The target is a bacterial four-helix bundle protein. Its binding site runs along the helices and a connecting loop, mixing hydrophobic side chains with positively charged arginines. The binder is a 69-residue miniprotein that meets it mainly with its second and third helices.

Target sequence: MGETPKTALLHQIRRSSRSVCANLAEAWRKRRYEAAFVAKLNDCEAEAAETQTWIEFSVKCGYLNVEIGRELYGTYNQILSGLVNMINHSESWLMKH

Starting binder: SKIKEMKKKVDELVEKGDIEGALELPPEFLAEIDEDEDVDFEEVVEKNAEILKVMLKVIINSKEELKKQ

Folding the sequences together gives this model.
């Protein structure tokens, strides 16, 4: 595989970012069972944190402006906070019956 | 824009009560644009973050509607 370091990093960001979205949609469908719901939210959290790691690498490598990277990292902090809140209140999200 | 159109469709699905459909549309949209574009790092991360915020807003608002019963 003749990928450049920049292209490889872009692929990683795309993969982890898309995984957050896909796992979130999947979590909604798993609200019948608390353990399944929380497991998918944990997957979302892990992929969001991984995306933050790739943002940091992109800034350090000079592929992303530092000020823009700071903003995006902060956006993912807000996303993580929302996910954690859902996990901590997971029972309130469950489908009844 | 494509994102604006996607957000409009999501809003329409929410209005109809189809929350599952509203949450499935954004990941499908992302898969489509990734195939069609050579985009830079900023655009990739910004688009994904914006779409994820749309999904979280739909989810949170859906819980608030349940509390109003």
């Amino acid at each position: 595989m003749g990928e450049t370091p920049k292209t490889a990093l872009l692929h990683q960001i795309r993969r982890s970012s898309r995984s957050v979205c896909a796992n979130l949609a999947e979590a909604w469908r798993k609200r019948r069972y608390e353990a399944a719901f929380v497991a998918k939210l944990n997957d979302c959290e892990a992929e969001a944190a991984e995306t933050q790691t790739w943002i940091e690498f992109s800034v350090k490598c000079g592929y992303l402006n530092v000020e823009i990277g700071r903003e995006l990292y902060g956006t993912y902090n807000q996303i993580l906070s929302g996910l954690v809140n859902m996990i901590n209140h997971s029972e309130s999200w469950l489908m009844k019956h | 824009s494509k994102i604006k159109e996607m957000k409009k469709k999501v809003d329409e699905l929410v209005e109809k009560g189809d929350i599952e459909g509203a949450l499935e549309l954004p990941p499908e949209f992302l898969a489509e644009i990734d195939e069609d574009e050579d985009v830079d790092f900023e655009e990739v991360v910004e688009k994904n973050a914006e779409i994820l915020k749309v999904m979280l807003k739909v989810i949170i608002n859906s819980k608030e509607e349940l509390k109003k019963q």

Nothing here was measured: all structures and outcomes come from computational prediction. Each mutant carries changes to the binder and is compared with the incumbent, the best design so far.

## Mutant 1: position 59

In what direction, if any, does Ile59Lys move predicted binding?

Result: Sharply downward. In the starting design, Ile59 on the third helix nestles against the target's Leu24, Trp28, Met86 and Trp93. With lysine, the model finds no reliable way to dock the binder. The likely reason is the cost of burying a charge among these greasy side chains.

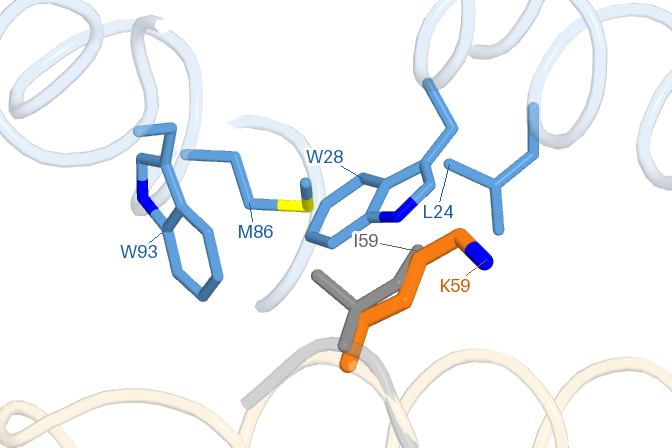
Ile59Lys beside target Leu24, Trp28, Met86 and Trp93, with the old side chain gray, the new one orange and target residues blue. Dashes in these pictures mark polar contacts in a single prediction; only those that persist from model to model count as bonds in the text.

## Mutant 2: positions 23, 41, 45 and 52

Which is predicted to bind more strongly, the incumbent or a mutant with Leu23Glu, Phe41Gln, Val45Thr and Leu52Ile?

Result: The incumbent, by far. The original residues all touch hydrophobic target surface: Leu23 at Trp28, Phe41 around Leu10, Val45 at Ile55 and Leu52 at Val20. The mutant has no dependable placement. Making three of them polar plausibly hurts, though no single change can be blamed.

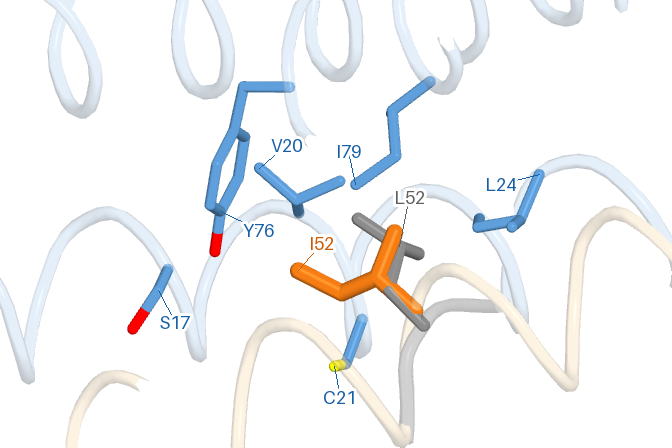
Leu52Ile with target Val20, Cys21, Leu24 and Ile79.

## Mutant 3: positions 20, 45, 52 and 62

What should we expect from Glu20Leu, Val45Tyr, Leu52Phe and Ser62Arg together?

Result: Much weaker predicted binding. The complex becomes too uncertain to read. Rings may crowd the hydrophobic spots that Val45 and Leu52 occupy, but the mutant also removes an acid beside target Arg29 and puts a long, charged side chain by target Trp28.

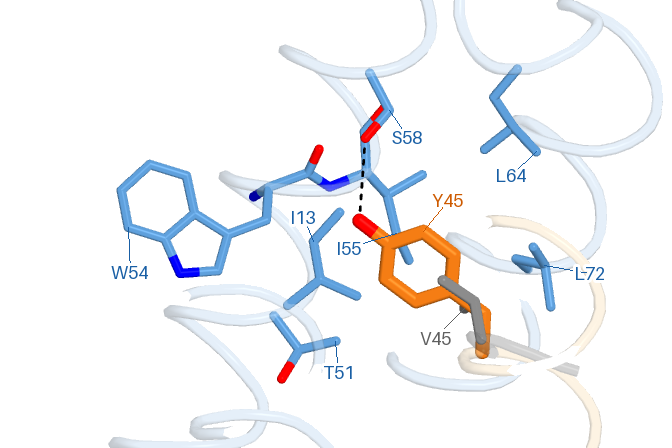
Val45Tyr with target Ile13, Ile55 and Leu72.

## Mutant 4: positions 23, 31, 44 and 52

Do Leu23Asn, Ala31Val, Val44Leu and Leu52Phe loosen the binder's hold?

Result: Yes, the predicted hold is greatly reduced, and no convincing complex emerges. Polar asparagine seems a poor substitute for Leu23 against target Ala25 and Trp28. The other changes add bulk near target Arg18, Leu10 and Val20, respectively, and their effects can't be separated.

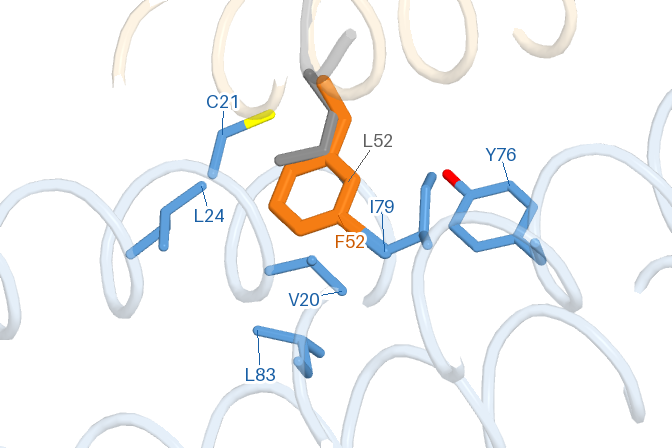
Leu52Phe with target Val20, Cys21, Tyr76 and Ile79.

## Mutant 5: position 41

What is the verdict on Phe41Val?

Result: Beneficial for predicted binding, so this becomes the incumbent. Phe41, early in the third helix, presses against the target's Lys6, Leu9, Leu10, Ile13, Ser58 and Tyr63. Valine only grazes that patch, and binder Asp34 loses its salt bridges to target Arg14 and Arg18. These losses don't explain the gain; perhaps the smaller side chain lets the helix settle more comfortably.

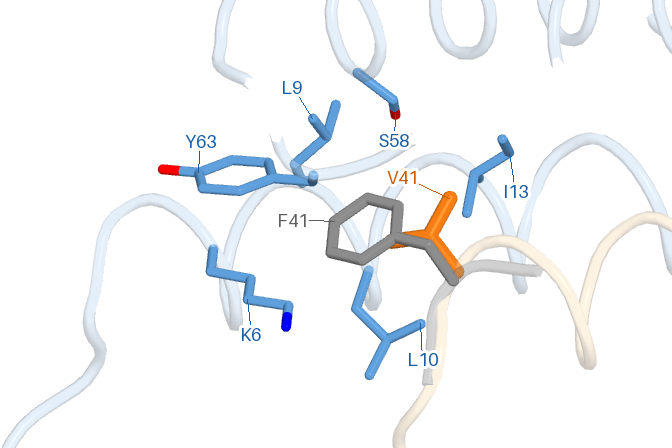
Phe41Val with target Leu10, Ile13, Ser58 and Tyr63.

## Mutant 6: position 30

Which way, if at all, does Leu30Phe shift predicted binding?

Result: Steeply downward. Leu30, on the second helix, lies against target Arg18 and Cys21, and its backbone hydrogen-bonds to the arginine. Phenylalanine keeps only the Cys21 contact, suggesting that the rigid ring fits this space poorly.

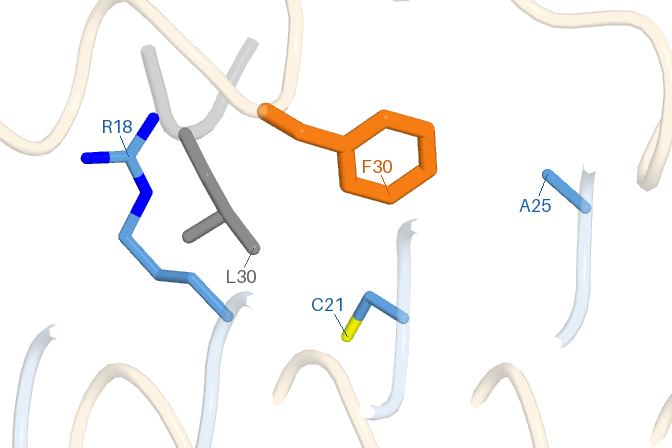
Leu30Phe with target Arg18, Cys21 and Ala25.

## Mutant 7: positions 38 and 53

How does a mutant with Asp38Asn and Lys53Ala rank against the incumbent?

Result: The incumbent is predicted to bind more strongly. Asp38, in the loop between the binding helices, holds target Arg14 through a salt bridge and a backbone hydrogen bond, while Lys53 skims target Thr75 and Gln78. Neither replacement keeps a steady contact. Binder Asp34 picks up contacts with Arg14 and Arg18, but Ala49 and Ile59 lose some packing. The missing charge at 38 is a reasonable, unproven suspect.

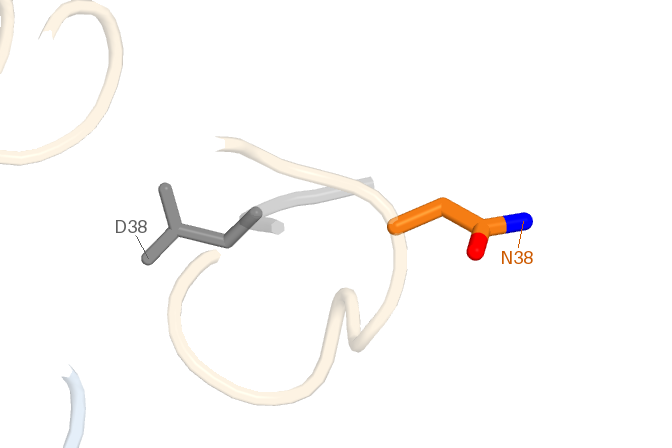
Asp38Asn, with the old binder laid onto the new pose and no target residue near enough to draw.

## Mutant 8: positions 38 and 41

What would you expect of Asp38Tyr with Val41Lys?

Result: Far weaker binding in the model, which cannot settle on an arrangement. Tyrosine gives up the charge pairing with target Arg14, and lysine brings a charge to the largely nonpolar patch around target Leu10 and Ile13. Either could be responsible.

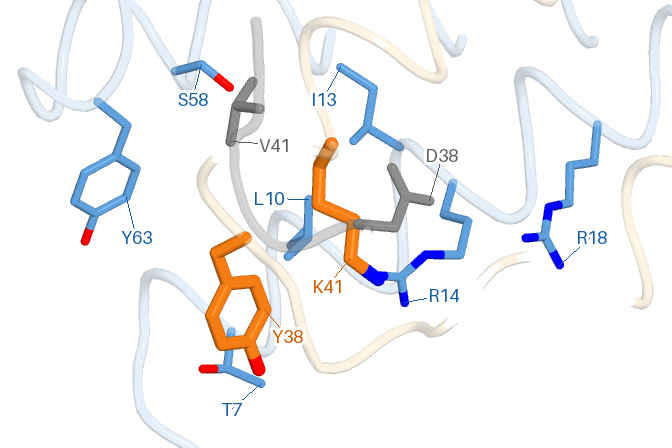
Val41Lys and Asp38Tyr, laid onto the earlier design's pose, with target Leu10, Ile13, Arg14 and Tyr63.

## Mutant 9: positions 35 and 63

Do Glu35Tyr and Lys63Phe weaken the binder's grip?

Result: Yes, the predicted grip falls drastically, leaving no trustworthy pose. In the incumbent, Glu35 brushes target Arg14, while Lys63, late in the third helix, rests on target Trp93 and hydrogen-bonds to Ser92. Phenylalanine's side chain cannot make that bond, and losing an acid near Arg14 may also matter.

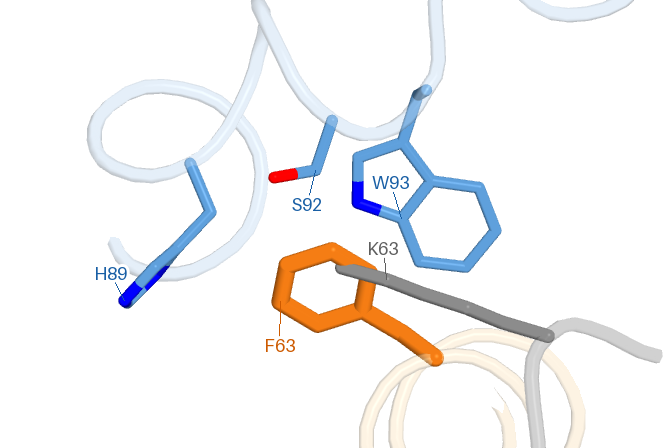
Lys63Phe with target His89, Ser92 and Trp93.

## Mutant 10: positions 55 and 63

And the verdict on Met55Asp with Lys63Phe?

Result: Strongly detrimental to predicted binding, with the binder's position unresolved. Met55 covers target Cys21, Leu24 and Ala25, a nonpolar surface ill suited to a short, charged aspartate. Lys63Phe now features in two large drops, but never alone, so its share is uncertain.

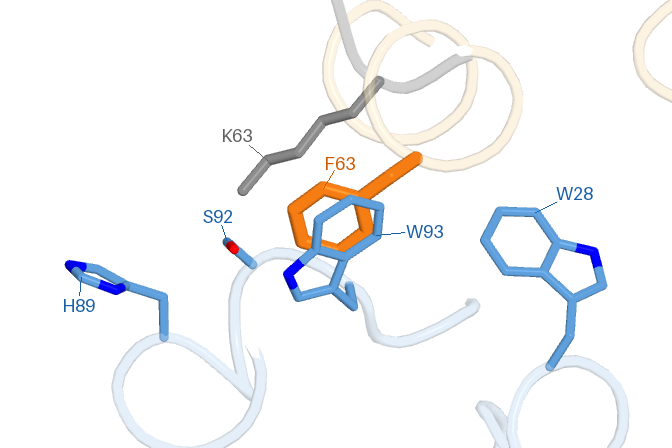
Lys63Phe, laid onto the earlier design's pose, with target Trp28, His89, Ser92 and Trp93.

## Mutant 11: positions 19, 24, 31 and 53

Where do Ile19Leu, Glu24Gly, Ala31Glu and Lys53Asp take predicted binding?

Result: A long way down, and no credible docking remains. Glycine removes Glu24's salt bridge to target Arg29 and may destabilize the second helix. Ile19's packing on target Trp28 is also at stake, as are the light contacts of Ala31 and Lys53, so the cause stays open.

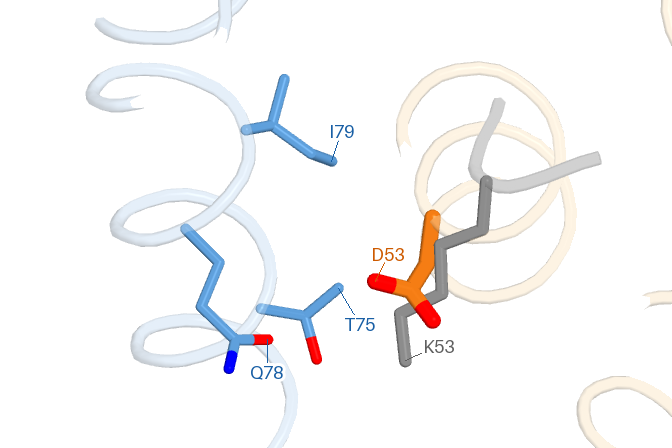
Lys53Asp with target Thr75, Gln78 and Ile79.

## Mutant 12: position 20

Between Glu20Lys and the incumbent, which comes out ahead?

Result: The incumbent, whose predicted binding is much stronger. Glu20, on the second helix, lies against target Arg29, and with lysine the model cannot place the binder confidently. This lone change suggests that the negative charge matters here, with repulsion from the arginine possibly adding to the damage.

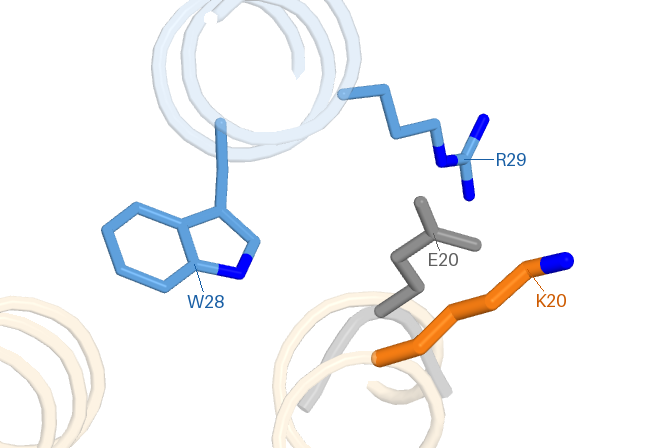
Glu20Lys with target Trp28 and Arg29.

## Mutant 13: positions 27, 31, 46 and 48

What should we expect from Pro27Leu, Ala31Asp, Glu46Lys and Asn48His?

Result: Stronger predicted binding, and all four are carried forward. Leu27 reaches target Cys21 as well as the Ala22 that proline touches. Asp31 turns a glancing contact with target Arg18 into a salt bridge. His48 keeps asparagine's hydrogen bond to target Ser17 and adds packing on Arg14, while Lys46 rests on target Leu72 as glutamate does. The new packing and charge pairing plausibly help, but the credit belongs to the set.

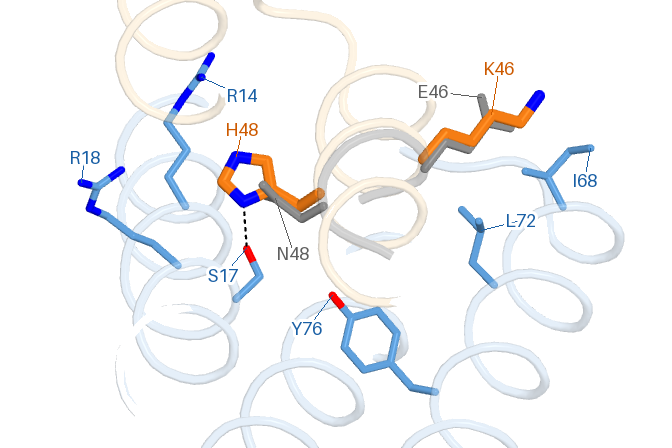
Asn48His and Glu46Lys with target Arg14, Ser17, Ile68 and Leu72.

## Mutant 14: positions 20 and 51

Do Glu20Ser and Ile51Arg reduce the binder's hold?

Result: Yes, severely, according to the prediction. Serine only grazes target Trp28 and Arg29, and Arg51 touches target Cys21 as lightly as isoleucine does. Leucine, lysine and serine at 20 have all accompanied large losses, consistent with a need for the acid. Here, though, adding arginine near an arginine-rich surface could also contribute.

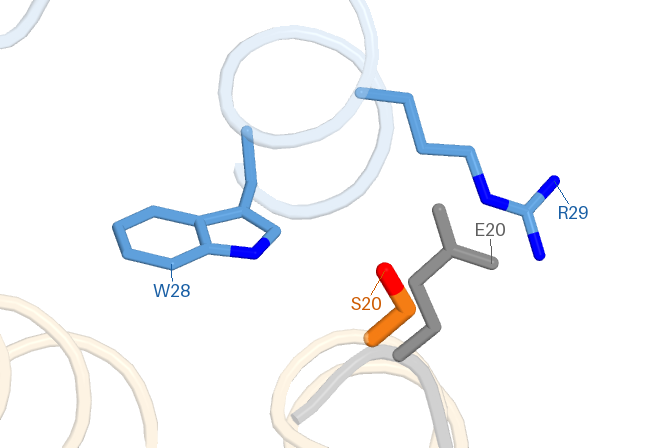
Glu20Ser with target Trp28 and Arg29.

## Mutant 15: position 52

What is the verdict on Leu52Ala?

Result: Neutral; predicted binding is about the same, and the incumbent stays. Leu52 sits mid-helix against target Val20, Cys21 and Ile79, which alanine hardly reaches. New contacts from binder Ile51 to Cys21, and from Asp34 and His48 to target Arg18, may compensate. A position that looks central can evidently tolerate a smaller side chain.

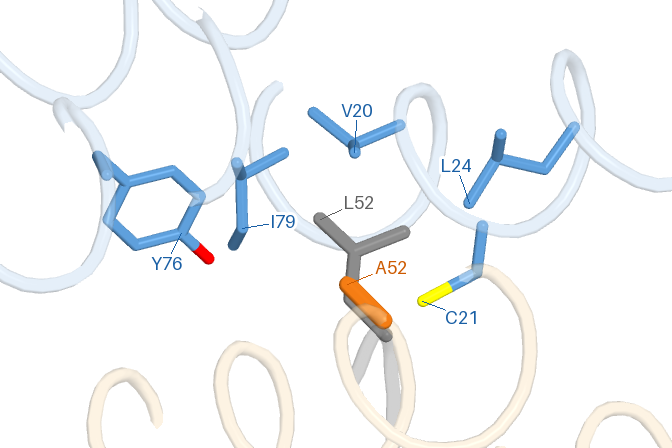
Leu52Ala with target Val20, Cys21, Leu24 and Ile79.

## Mutant 16: position 27

In what direction, if any, does Leu27Phe move predicted binding?

Result: Downward. Both side chains lie on target Cys21 and Ala22, and the mutant even gains contacts with target Arg18 elsewhere. The contacts don't account for the decline, though the ring may fit less comfortably than leucine.

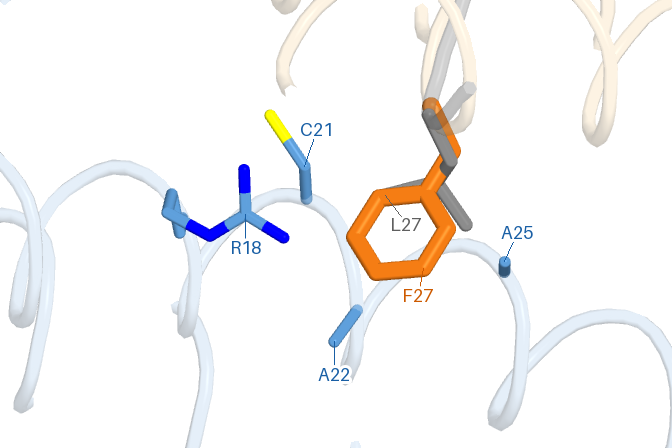
Leu27Phe with target Arg18, Cys21, Ala22 and Ala25.

## Mutant 17: position 62

Which ranks higher, Ser62Val or the incumbent?

Result: Neither; their predicted binding looks equivalent, so serine stays. Both residues lean on target Trp28 from late in the third helix, and nothing else shifts. This spot seems to accept a small side chain, polar or not.

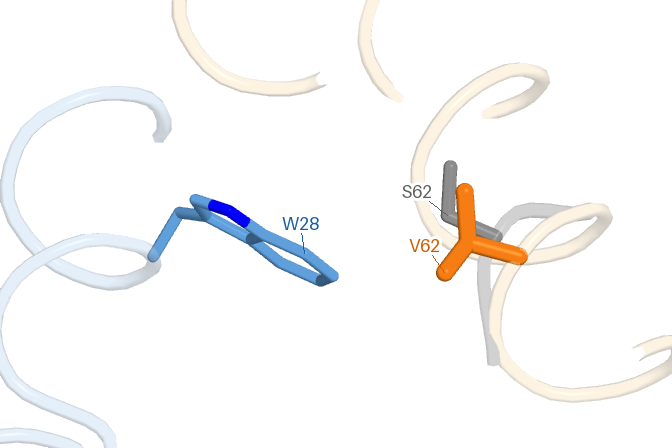
Ser62Val with target Trp28.

## Mutant 18: positions 45 and 56

What would you expect from Val45Leu with Leu56Tyr?

Result: Stronger binding in the model, making this the incumbent. Leu45 meets the same target residues as valine, Ile13, Ile55 and Leu72, and may fill the space better. Tyr56 keeps target Ile79 while trading Leu24 for Gly82, whose lack of a side chain could leave room for a ring. Binder Val41 also gains packing on target Lys6 and Tyr63, though some other contacts fade. Neither change is tested alone.

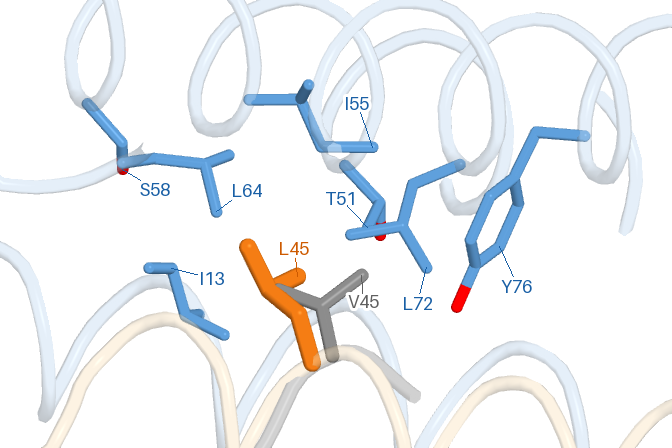
Val45Leu with target Ile13, Ile55 and Leu72.

## Mutant 19: positions 34, 46, 56 and 60

Do Asp34Asn, Lys46Asn, Tyr56Trp and Ile60Thr loosen the hold?

Result: No, the predicted hold is essentially unchanged, and the incumbent stays. Asn34 still lies against target Arg14, and Trp56 extends tyrosine's reach to target Leu24, Leu83 and Met86. Meanwhile, Asn46 and Thr60 weaken the packing on target Ile68 and Trp93, respectively. Gains and losses may cancel.

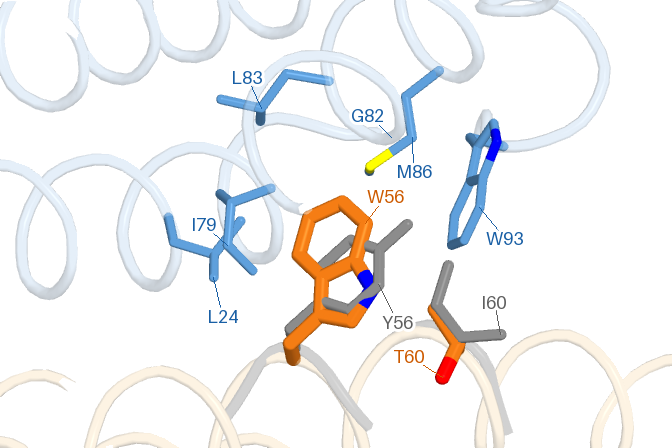
Tyr56Trp and Ile60Thr with target Leu24, Ile79, Gly82, Leu83, Met86 and Trp93.

## What this target wants

The best design is mutant 18, carrying Pro27Leu, Ala31Asp, Phe41Val, Val45Leu, Glu46Lys, Asn48His and Leu56Tyr. Its interface is confidently modelled, and it is predicted to bind far better than the start.

Final binder: SKIKEMKKKVDELVEKGDIEGALELPLEFLDEIDEDEDVDVEEVLKKHAEILKVMYKVIINSKEELKKQ

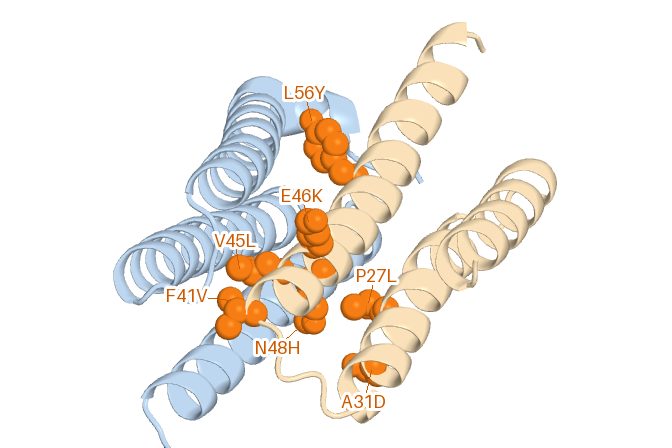
The final complex, with the target pale blue, the binder pale orange and side chains that differ from the start as orange spheres.

The predictions favor a hydrophobic face on the binder's third helix: compact valine at 41, leucine at 45, methionine at 55, an aromatic at 56 and isoleucine at 59, against the target's Leu24 and tryptophans. On the second helix, they favor aliphatic residues at 23, 27 and 30.

Around that core, they favor acids facing the target's arginines: binder Glu20 and Glu24 at Arg29, Asp31 at Arg18 and Asp38 near Arg14. Binder His48 and Lys63 supply hydrogen bonds to target Ser17 and Ser92. Many of these preferences rest on grouped changes, while positions 52 and 62 individually tolerate alanine and valine, respectively.

The clearest things to avoid are a positive charge at 20 or 59 and phenylalanine at 27, 30 or 41, where a well-sized aliphatic side chain is predicted to serve better.